# Editing a nanobody against the hydrolase TatD

Target, hydrolase TatD from Gammaproteobacteria: MKFTDSHCHLDFNAFTPKGSASTNLLLEQCAKESIHQIIVPAVRPDNWQNVLSLAHHNKNQPLSGCNVFACLGIHPWFLEGLAQKNLDDLAQKIVENKTQIIAIGEAGLDGVIAKQQDNINQQMLFFEFQLNLAQQHQLPIIVHHRRTHNETITLLKQVKVSRGGIIHAFSGSYQQACQYIDLGFKLGIGGTITYPRAEKTIKAIKRLPLSSLVLETDAPSMPLNGFQGEDNSPLRVIDVFEKLAELRQESKEEIAEKIEDNISTLFQLAQR

Starting binder, a nanobody of 112 residues: EVQLVESGGGLVQAGGSLRLSCVASGIISLTVYNAWYRQPPGNERDWVATIADDYTSYADSVKGRFTVSRDNAKNTLYLQMNSLEPEDTATYYCWDDFLDIWGQGTLVTVSS

In silico complex, binder last:
């Protein structure tokens, strides 16, 4: 069985405070566990080059066995000091790096940050612009949402991204999941399902078609139940998978194969 | 019950400095995303600062005077408060995003 972590901030200082050597060791460990792909979305202009560089150096490391893919975007947590110029810079950076990226992202809305910083209008402007970029360039989009389901659905209906994308770290009801699926999105299944208190999400996951699911960690954040007290890791995607398999009726092999097909189809990746 | 513990508050003269600490206890650890809030006497809780990995952001009223930081080895969140003003008088709370939990707070009183 092979696995993909569809959402990992591998560029964050939690993984590489002073260099790339520890990242290479982590990627070798991932490869040994059959984690052969990691998708790394950017979060703000000053980390775009770091994300691109990770994917570029990984591509030139033939012995790693774990491929790193870059996404470019502006995350709703990281909007302070940003303006239209930064969106224009994103548009330019996408054109310059079209062959090196697989998606727009991470983009979206965060209701907690919106209340904290009083910036929901800025979030919506930045998200709408990035949805339009995704459609313009025929790229999938990686969507962040928290306590903003209705606003997210509204913008996804308004700006229809024909390539769809991933609703990252899905948490919610079966009905909410179906709304995203109907709009062409896959649901990112992370460590939330390891917590018993996530009853609504667990009930939804049990019913949803396997064709709608992808695995993720959101590392270094979002520790799994039983791993609290440690920074999260793309290695934990195996534990997310094991929990998903426990909740489902299909065989582990069927689940793993279908999820990998979902990734390959969504991002149009060459598979061996 | 409460898993986050703030400390370092106290009485300080205007223009002075304090360093607040927040430590997670038990099996709960601070994650990548943390914040400080404050509640002035008789008022609602206001956002002060956020840290996400090495990215920091600040409320306008404290920008340039306060610095949020985290020491992962000590599982501790810090708020360095400089050039304190009487308007900074409040109970200060730390918050962990993933756990969505608050500490009990530590009182800071800035005298004129």
């Amino acid at each position: 069985m092979k696995f993909t972590d569809s959402h990992c901030h591998l560029d964050f200082n939690a993984f590489t405070p002073k260099g790339s050597a520890s990242t290479n060791l982590l990627l070798e460990q991932c490869a040994k566990e059959s984690i052969h792909q990691i998708i790394v979305p950017a979060v703000r202009p000053d980390n775009w080059q770091n994300v691109l560089s990770l994917a570029h150096h990984n591509k030139n490391q033939p012995l790693s066995g774990c491929n790193v893919f870059a996404c470019l975007g502006i995350h709703p947590w990281f909007l302070e000091g940003l303006a239209q110029k930064n969106l224009d810079d994103l548009a330019q950076k996408i054109v310059e790096n079209k062959t090196q990226i697989i998606a727009i992202g991470e983009a979206g809305l965060d209701g907690v940050i919106a209340k904290q910083q009083d910036n929901i209008n800025q979030q919506m402007l930045f998200f709408e612009f990035q949805l339009n970029l995704a459609q313009q360039h025929q790229l999938p989009i990686i969507v962040h949402h928290r306590r903003t389901h209705n606003e997210t659905i509204t913008l996804l209906k308004q700006v229809k991204v024909s390539r769809g994308g991933i609703i990252h770290a899905f948490s919610g009801s079966y009905q909410q999941a179906c709304q995203y699926i109907d709009l062409g999105f896959k649901l990112g299944i992370g460590g939330t399902i390891t917590y018993p208190r996530a009853e609504k999400t667990i009930k939804a996951i049990k019913r949803l078609p396997l064709s709608s699911l992808v695995l993720e960690t959101d590392a270094p954040s979002m520790p799994l139940n039983g791993f609290q007290g440690e920074d999260n890791s793309p290695l934990r995607v195996i534990d997310v998978f094991e929990k998903l398999a426990e909740l489902r009726q299909e065989s582990k092999e069927e689940i793993a194969e279908k999820i990998e097909d979902n990734i390959s189809t969504l991002f149009q990746l060459a598979q061996r | 019950e409460v898993q986050l513990v703030e400390s370092g508050g106290g009485l300080v003269q205007a223009g002075g400095s304090l360093r607040l600490s927040c430590v997670a206890s038990g099996i709960i650890s601070l994650t990548v995303y943390n914040a400080w809030y404050r509640q002035p006497p008789g008022n609602e809780r206001d956002w002060v600062a956020t840290i996400a990995d090495d990215y920091t952001s600040y409320a306008d009223s404290v920008k340039g005077r306060f610095t949020v930081s985290r020491d992962n080895a000590k599982n501790t969140l810090y708020l360095q408060m400089n050039s304190l003003e009487p308007e900074d008088t409040a109970t200060y709370y730390c918050w962990d995003d993933f756990l969505d939990i608050w500490g009990q707070g530590t009182l800071v009183t800035v005298s004129s």

The site consists mostly of target loops. It offers aromatic and aliphatic surface (Phe12, Trp77, Phe78, Val112, Ile113), charged and polar groups (Arg44, Glu80, Asp110, Gln116, Gln117, Arg146, Arg147), and the segments Pro220 to Pro223 and Gln228 to Asp231. The binder meets it with all three CDR loops and part of its framework. Numbering is sequential along each chain and follows no antibody scheme.

All structures and binding outcomes here are computed predictions, with nothing measured in the laboratory. Each round edits the running best, initially the starting binder, and is compared with it.

## Round 1: S29H + A52W

Binder Ser29, in CDR1, rests against target Gly229, while Ala52, in CDR2, touches target Trp77 and Phe78. The pair of edits is predicted to be harmful and is dropped.

His29 hydrogen-bonds to the Gly229 backbone, and Trp52 reaches target His9, Phe12, Val43, His75 and Ser221 as well as the original rings. However, binder Thr50 loses its hydrogen bond to target Gln116, and binder Asp100 its salt bridge to target Arg147. The added bulk may disturb neighbouring contacts, though neither edit can be singled out.

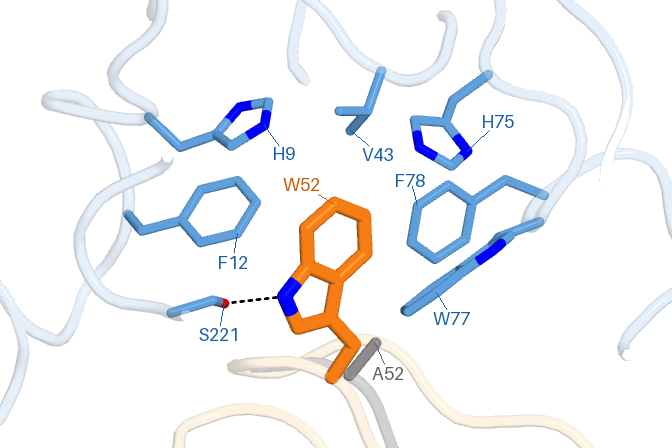
A52W among target His9, Phe12, Trp77, Phe78 and Ser221, with the old side chain gray, the new one orange and target residues blue. Each close-up shows one of several predicted models, with close polar atoms joined by dashes; only those that persist from model to model count as bonds in the text.

## Round 2: D97Y

In CDR3, binder Asp97 lies against target Trp77 and forms a salt bridge with Arg146. Tyrosine here is predicted to be helpful, and this design becomes the running best.

Tyr97 packs against target Trp77, Val112 and Ile113, hydrogen-bonds to Asp110 and Arg146, and also binds Arg146 through its own backbone. A ring with a polar tip probably suits this partly greasy, partly charged pocket well enough to outweigh the lost salt bridge.

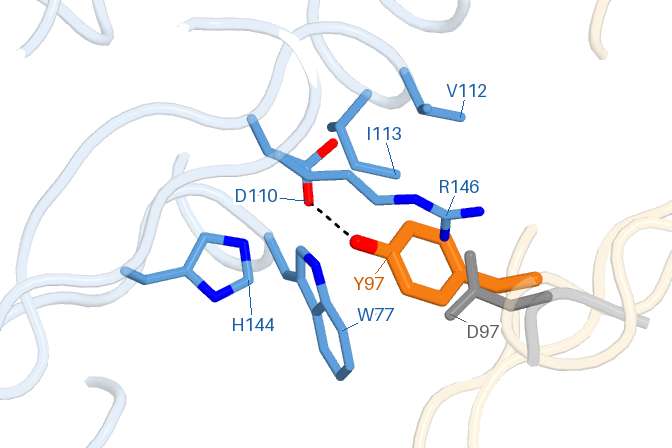
D97Y with target Trp77, Asp110, Val112, Ile113 and Arg146.

## Round 3: A52M

Binder Ala52 now touches only target Phe78. The prediction for methionine is strongly harmful, so alanine stays.

Met52 contacts both Trp77 and Phe78, but binder Val32 loses target Phe12 and binder Ser29 loses a hydrogen bond to the Gly229 backbone. Together with round 1, this suggests that larger residues at 52 unsettle the fit, although the contacts do not explain the size of the penalty.

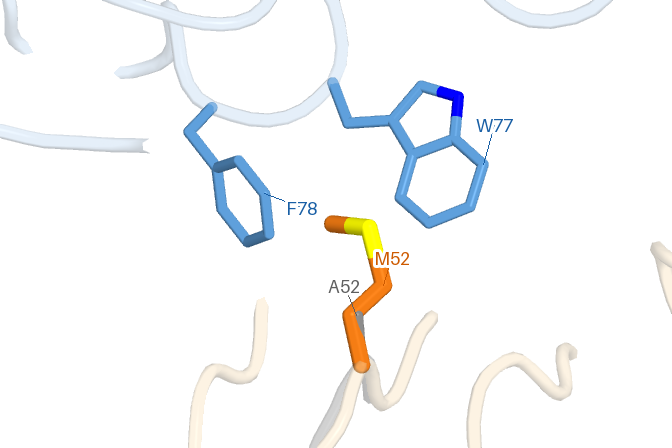
A52M beside target Trp77 and Phe78.

## Round 4: Y55K + Y97E

Binder Tyr55, in CDR2, leans on target Arg44 and Phe78, and Tyr97 fills the pocket between target Trp77 and Arg146. Exchanging both rings for charges is predicted to be very harmful, and the running best stands.

No reliable binding arrangement emerges, so new contacts cannot be described. Lysine might be repelled by Arg44 and glutamate by target Asp110, but either explanation is conjecture.

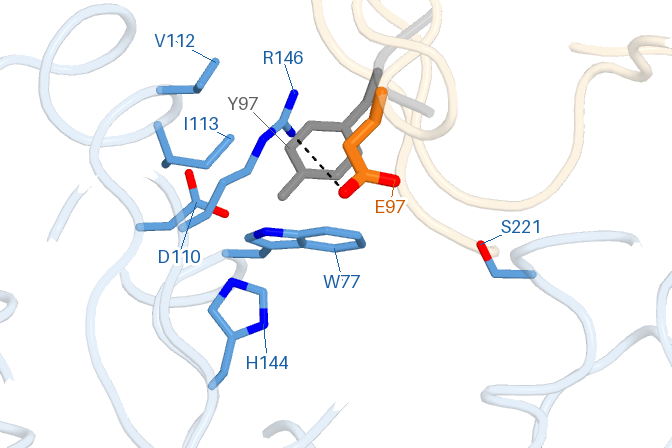
Y97E with target Trp77, Asp110, Val112, Ile113 and Arg146.

## Round 5: I28A

Binder Ile28, in CDR1, sits against target Gln228. Trimming it to alanine is predicted to be harmless, with no clear gain, and the edit is not kept.

Ala28 only grazes Gln228 and Gly229, and neighbouring binder Ser29 no longer packs against Gly229. The isoleucine side chain seems to contribute little.

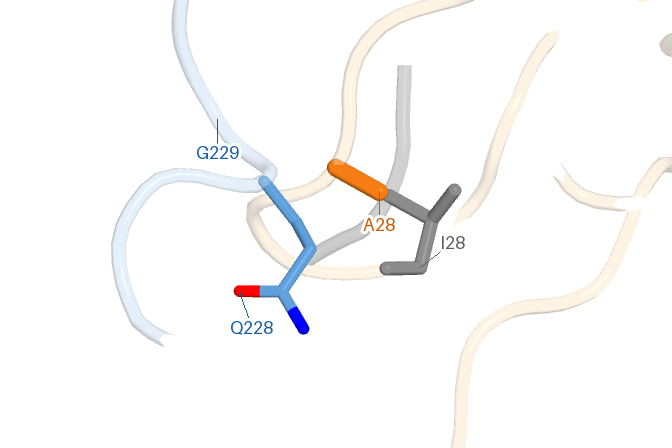
I28A near target Gln228 and Gly229.

## Round 6: Y97W

Binder Tyr97 hydrogen-bonds to target Asp110 and Arg146 while covering Trp77, Val112 and Ile113. The larger ring is predicted to be harmful, and tyrosine remains.

Trp97 keeps most of these contacts and adds target His144, but lacks the side-chain hydrogen bond to Arg146. The binder also shifts, separating its Ser29 from target Gly229 and its Val32 from target Phe12. The pocket may accept an indole only at the expense of the fit elsewhere.

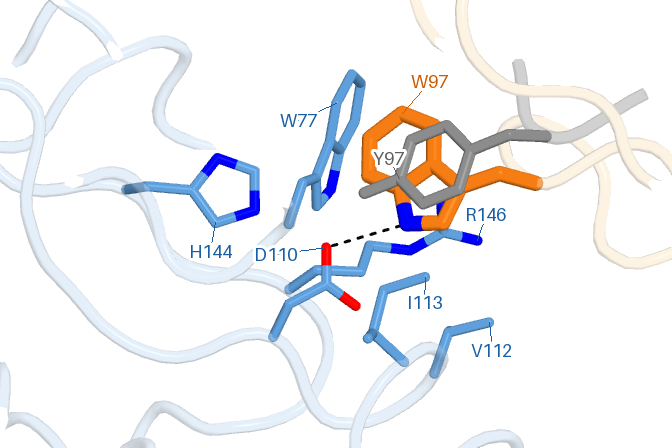
Y97W with target Trp77, Asp110, Ile113, His144 and Arg146.

## Round 7: Y33L

Binder Tyr33, in CDR1, contacts target Trp77 and Ile113. Leucine is predicted to be helpful, and the running best now carries Y33L + D97Y.

Leu33 touches the same residues, and the only other change is lost packing between binder Ser29 and target Gly229, so contacts do not explain the gain. A smaller nonpolar side chain may fit more easily alongside binder Tyr97, which shares both partners.

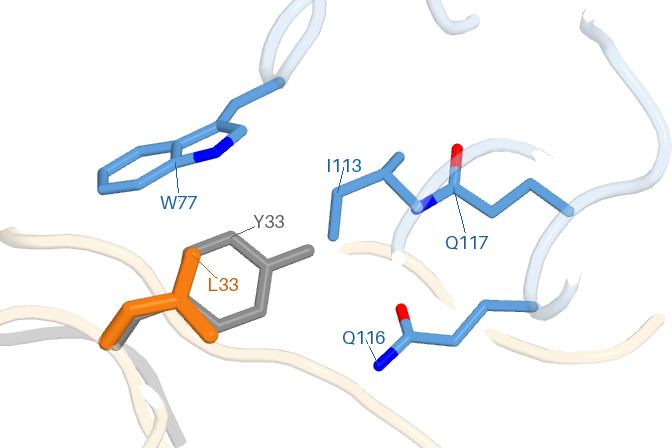
Y33L with target Trp77, Ile113, Gln116 and Gln117.

## Round 8: I28A + Y55H

Binder Ile28 has no persistent target contact at this point. Binder Tyr55 touches target Arg44 and Phe78 and hydrogen-bonds to the Glu80 backbone. Together the edits are predicted to be helpful, and both join the running best.

Ala28 forms a main-chain hydrogen bond with the backbone of target Gln228 and nestles against Gly229, Glu230 and Asp231. Binder Val2 also reaches Gln228, while His55 retains only Phe78. A short side chain may let CDR1 approach the target loop more closely. Yet I28A alone was neutral in an earlier background and Y55H is untested alone, so the credit belongs to the pair.

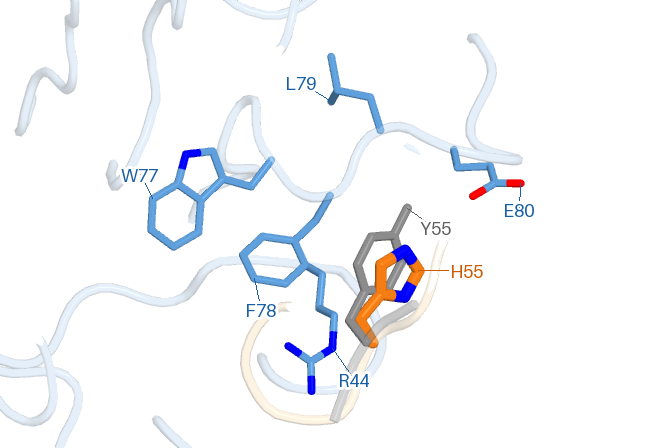
Y55H with target Arg44, Trp77, Phe78 and Glu80.

## Round 9: V32F

Binder Val32, in CDR1, sits among target Phe12, Trp77, Pro220 and Ser221. A phenylalanine there is predicted to be harmful and is not adopted.

Phe32 gains target Phe78 but leaves Pro220 and Ser221, and binder Asp53 loses its hold on target Phe12 and the Asn13 backbone. Compact valine probably bridges the two sides of this space better than a ring can.

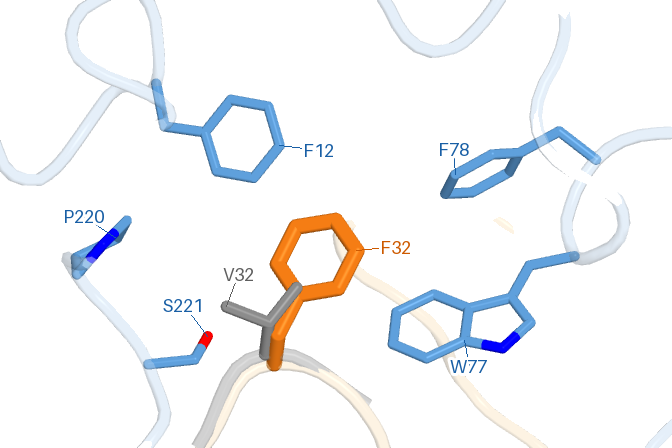
V32F among target Phe12, Trp77, Phe78, Pro220 and Ser221.

## Round 10: T31H + S57R

Binder Thr31, in CDR1, makes no lasting contact, and Ser57, in CDR2, hydrogen-bonds to target Glu80. This combination is predicted to be harmful, leaving the running best unchanged.

His31 binds the backbone of target Pro220 and touches Ser221. Arg57 forms a salt bridge with Glu80 and a hydrogen bond with target Gln117. Binder Asp53 loses its bond to the target Asn13 backbone, but the contacts otherwise look favorable and do not account for the result.

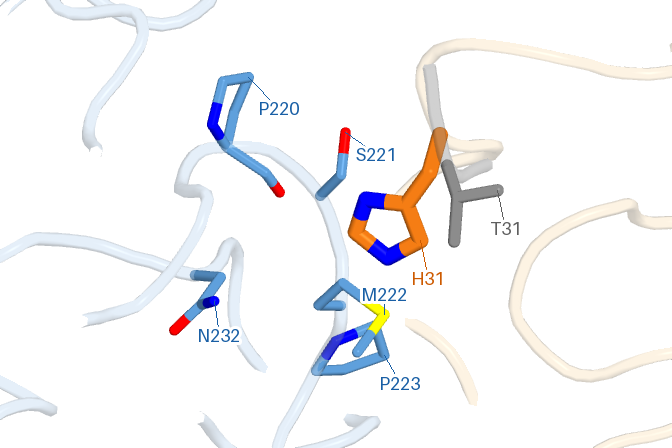
T31H beside target Pro220, Ser221, Met222 and Pro223.

## Round 11: A28H + S57R

Binder Ala28 lies along target Gln228 to Asp231, and Ser57 bonds to target Glu80. Enlarging both is predicted to be harmful, and neither edit is retained.

His28 merely brushes Gln228 and Gly229, without the backbone hydrogen bond, and Arg57 touches Glu80 and Gln117 without a salt bridge. Histidine may hold CDR1 off the loop, as isoleucine perhaps did. S57R is common to this round and the previous one, so it may also be responsible.

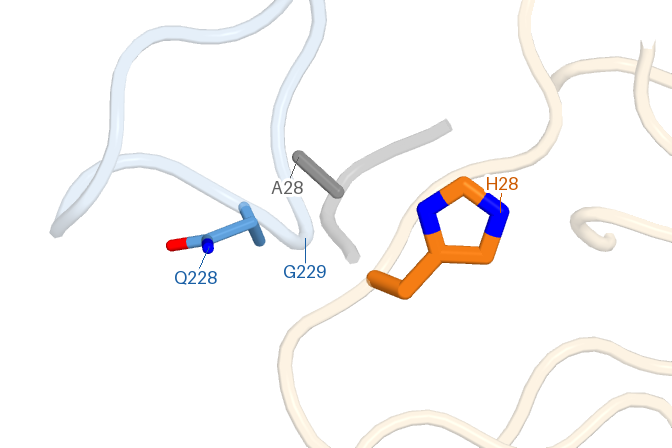
A28H near target Gln228 and Gly229, with the old binder laid onto the new pose.

## Round 12: Y97D

Binder Tyr97 spans target Trp77, Val112, Ile113 and Arg146 and hydrogen-bonds to Asp110. Restoring the starting aspartate is predicted to be severely harmful, so tyrosine is kept.

Asp97 recovers the salt bridge to Arg146 and gives up the rest of the pocket. Binder Phe98 also loses Trp77. This single edit supports the inference that filling the pocket matters more than pairing with its positive charge.

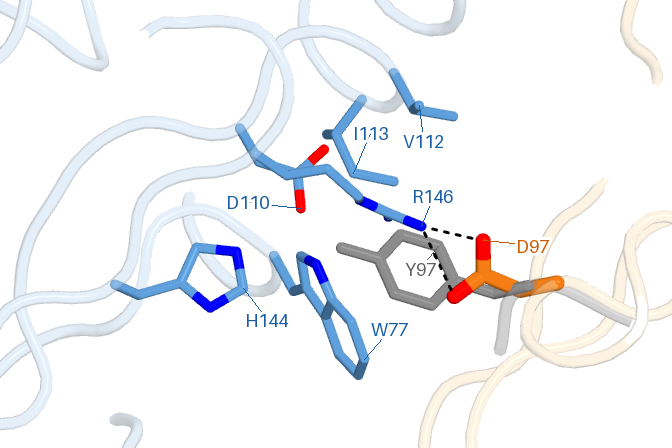
Y97D with target Trp77, Asp110, Val112, Ile113 and Arg146.

## Round 13: D54E

Binder Asp54, in CDR2, forms a salt bridge with target Arg44. Lengthening it to glutamate is predicted to be harmless but no improvement, and the running best keeps aspartate.

Glu54 rests against target Asn13 instead. The salt bridge therefore appears dispensable, perhaps because water competes for such charges.

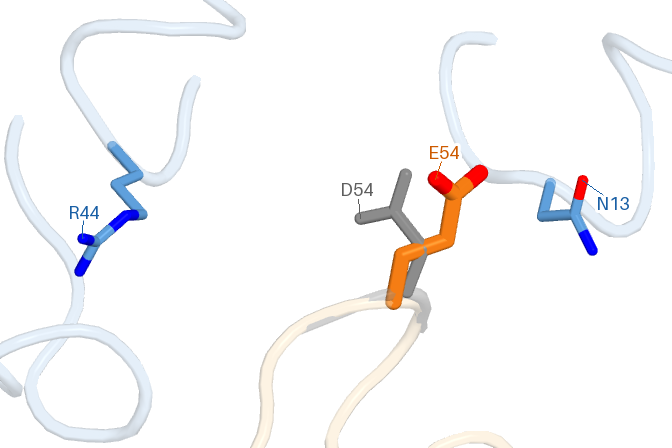
D54E with target Asn13 and Arg44.

## Round 14: Y97L + F98D

Binder Tyr97 occupies its pocket beside target Arg146, and its CDR3 neighbour Phe98 covers target Trp77, Ser221 and Met222. Replacing both is predicted to be highly harmful, and the edits are discarded.

Leu97 keeps only the backbone hydrogen bond to Arg146. Asp98 bonds to Ser221 and touches Met222, but neither residue contacts Trp77. Binder Ala28 also loses its bond to target Gln228. Losing the aromatic packing is a likely cause, though the two edits cannot be separated.

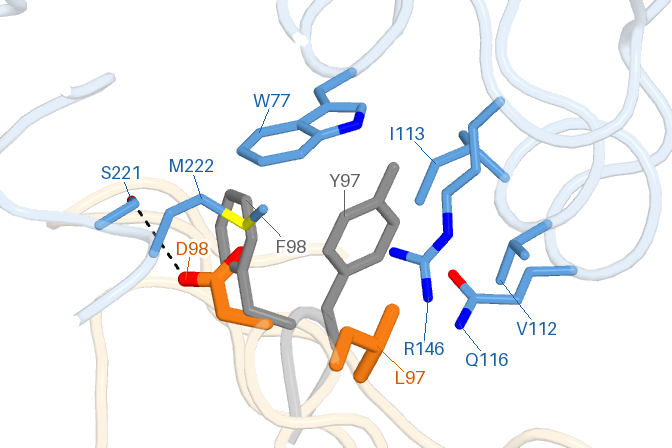
Y97L + F98D with target Trp77, Val112, Ile113, Arg146, Ser221 and Met222.

## Round 15: F98H

Binder Phe98 lies against target Trp77, Ser221 and Met222. Histidine is predicted to be harmless, about level with the running best, and is not carried forward.

His98 preserves this packing and adds a hydrogen bond to Ser221, while binder Val2 loses target Gln228. A flat ring seems sufficient here, even a polar one.

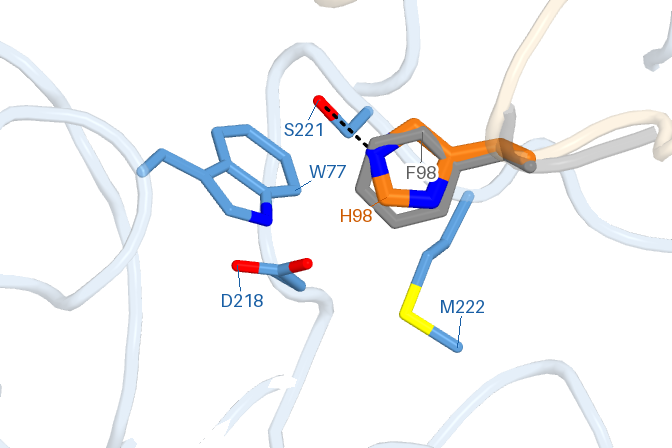
F98H with target Trp77, Asp218, Ser221 and Met222.

## Round 16: G26T + Y97Q

Binder Gly26, in CDR1, makes marginal contact with target Gln228, and Tyr97 reaches across its pocket to target Asp110. For this pair the prediction is very harmful, and the running best holds.

Thr26 finds no stable partner. Gln97 touches only target Trp77 and Arg146, without hydrogen bonds, and binder Ala28 loses its bond to Gln228. An underfilled pocket would fit the earlier results at 97, although losing glycine's flexibility could contribute.

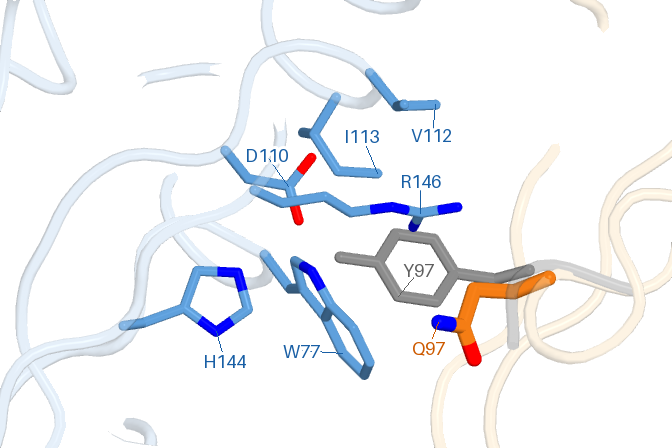
Y97Q with target Trp77, Asp110, Val112, Ile113 and Arg146.

## Round 17: I27S + T50W

Binder Ile27, in CDR1, skims target Pro223 and Gln228, and Thr50, in CDR2, hydrogen-bonds to target Gln116. The two edits are predicted to be strongly harmful and are set aside.

Ser27 has no consistent contact, and Trp50 trades the hydrogen bond for packing against target Trp77 and Ile113. The binder shifts, and its Val2 and Ala28 lose contacts with the Gln228 loop. The indole may be too bulky for this position, but I27S could also alter CDR1.

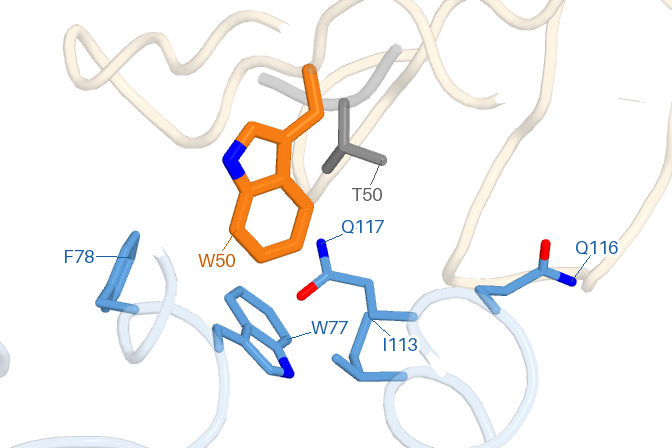
T50W with target Trp77, Phe78, Ile113, Gln116 and Gln117.

## The resulting design

The overall best is the round 8 design, I28A + Y33L + Y55H + D97Y. It is predicted to bind far better than the starting binder, and its interface is modelled with confidence.

Final binder: EVQLVESGGGLVQAGGSLRLSCVASGIASLTVLNAWYRQPPGNERDWVATIADDHTSYADSVKGRFTVSRDNAKNTLYLQMNSLEPEDTATYYCWDYFLDIWGQGTLVTVSS

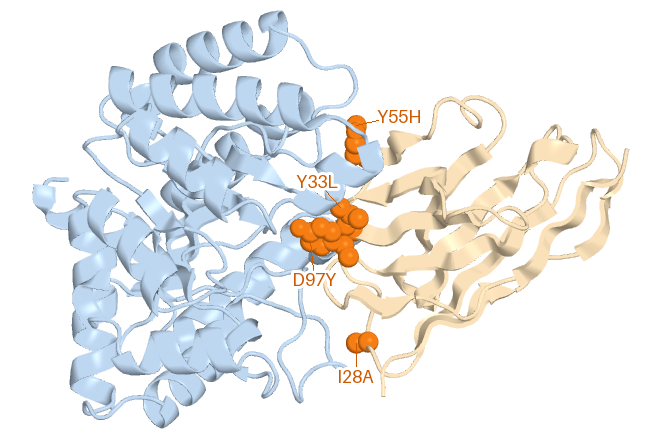
The whole final complex, with the target pale blue, the binder pale orange and the side chains that differ from the start as orange spheres.

## What the target wants from a binder

The predictions favor a binder built around target Trp77, which binder positions 32, 33, 97 and 98 all touch. The clearest preference is for tyrosine at 97, packing against target Val112 and Ile113 and hydrogen-bonding to Asp110. Tryptophan does less well, and aspartate far less. Position 98 accepts phenylalanine or histidine, while valine at 32 and leucine at 33 are preferred to the aromatic residues tried there.

Around this core, the models favor alanine at 52 against target Phe78 and, as a pair, alanine at 28 along the Gln228 loop with histidine at 55. Binder Tyr37 and Thr50 hydrogen-bond to target Gln116, binder Ser57 and Lys63 engage target Glu80, and binder Asp100 pairs with target Arg147, though none of these is tested alone. Position 54 tolerates either acidic residue.

The predictions argue against removing the ring at 97 and against added bulk at 32 or 52. On the weaker evidence of paired edits, they also disfavor large residues at 28, 50 and 57. Extra contacts or a new salt bridge do not by themselves improve predicted binding, which seems to depend on side chains filling their space without displacing the rest of the interface.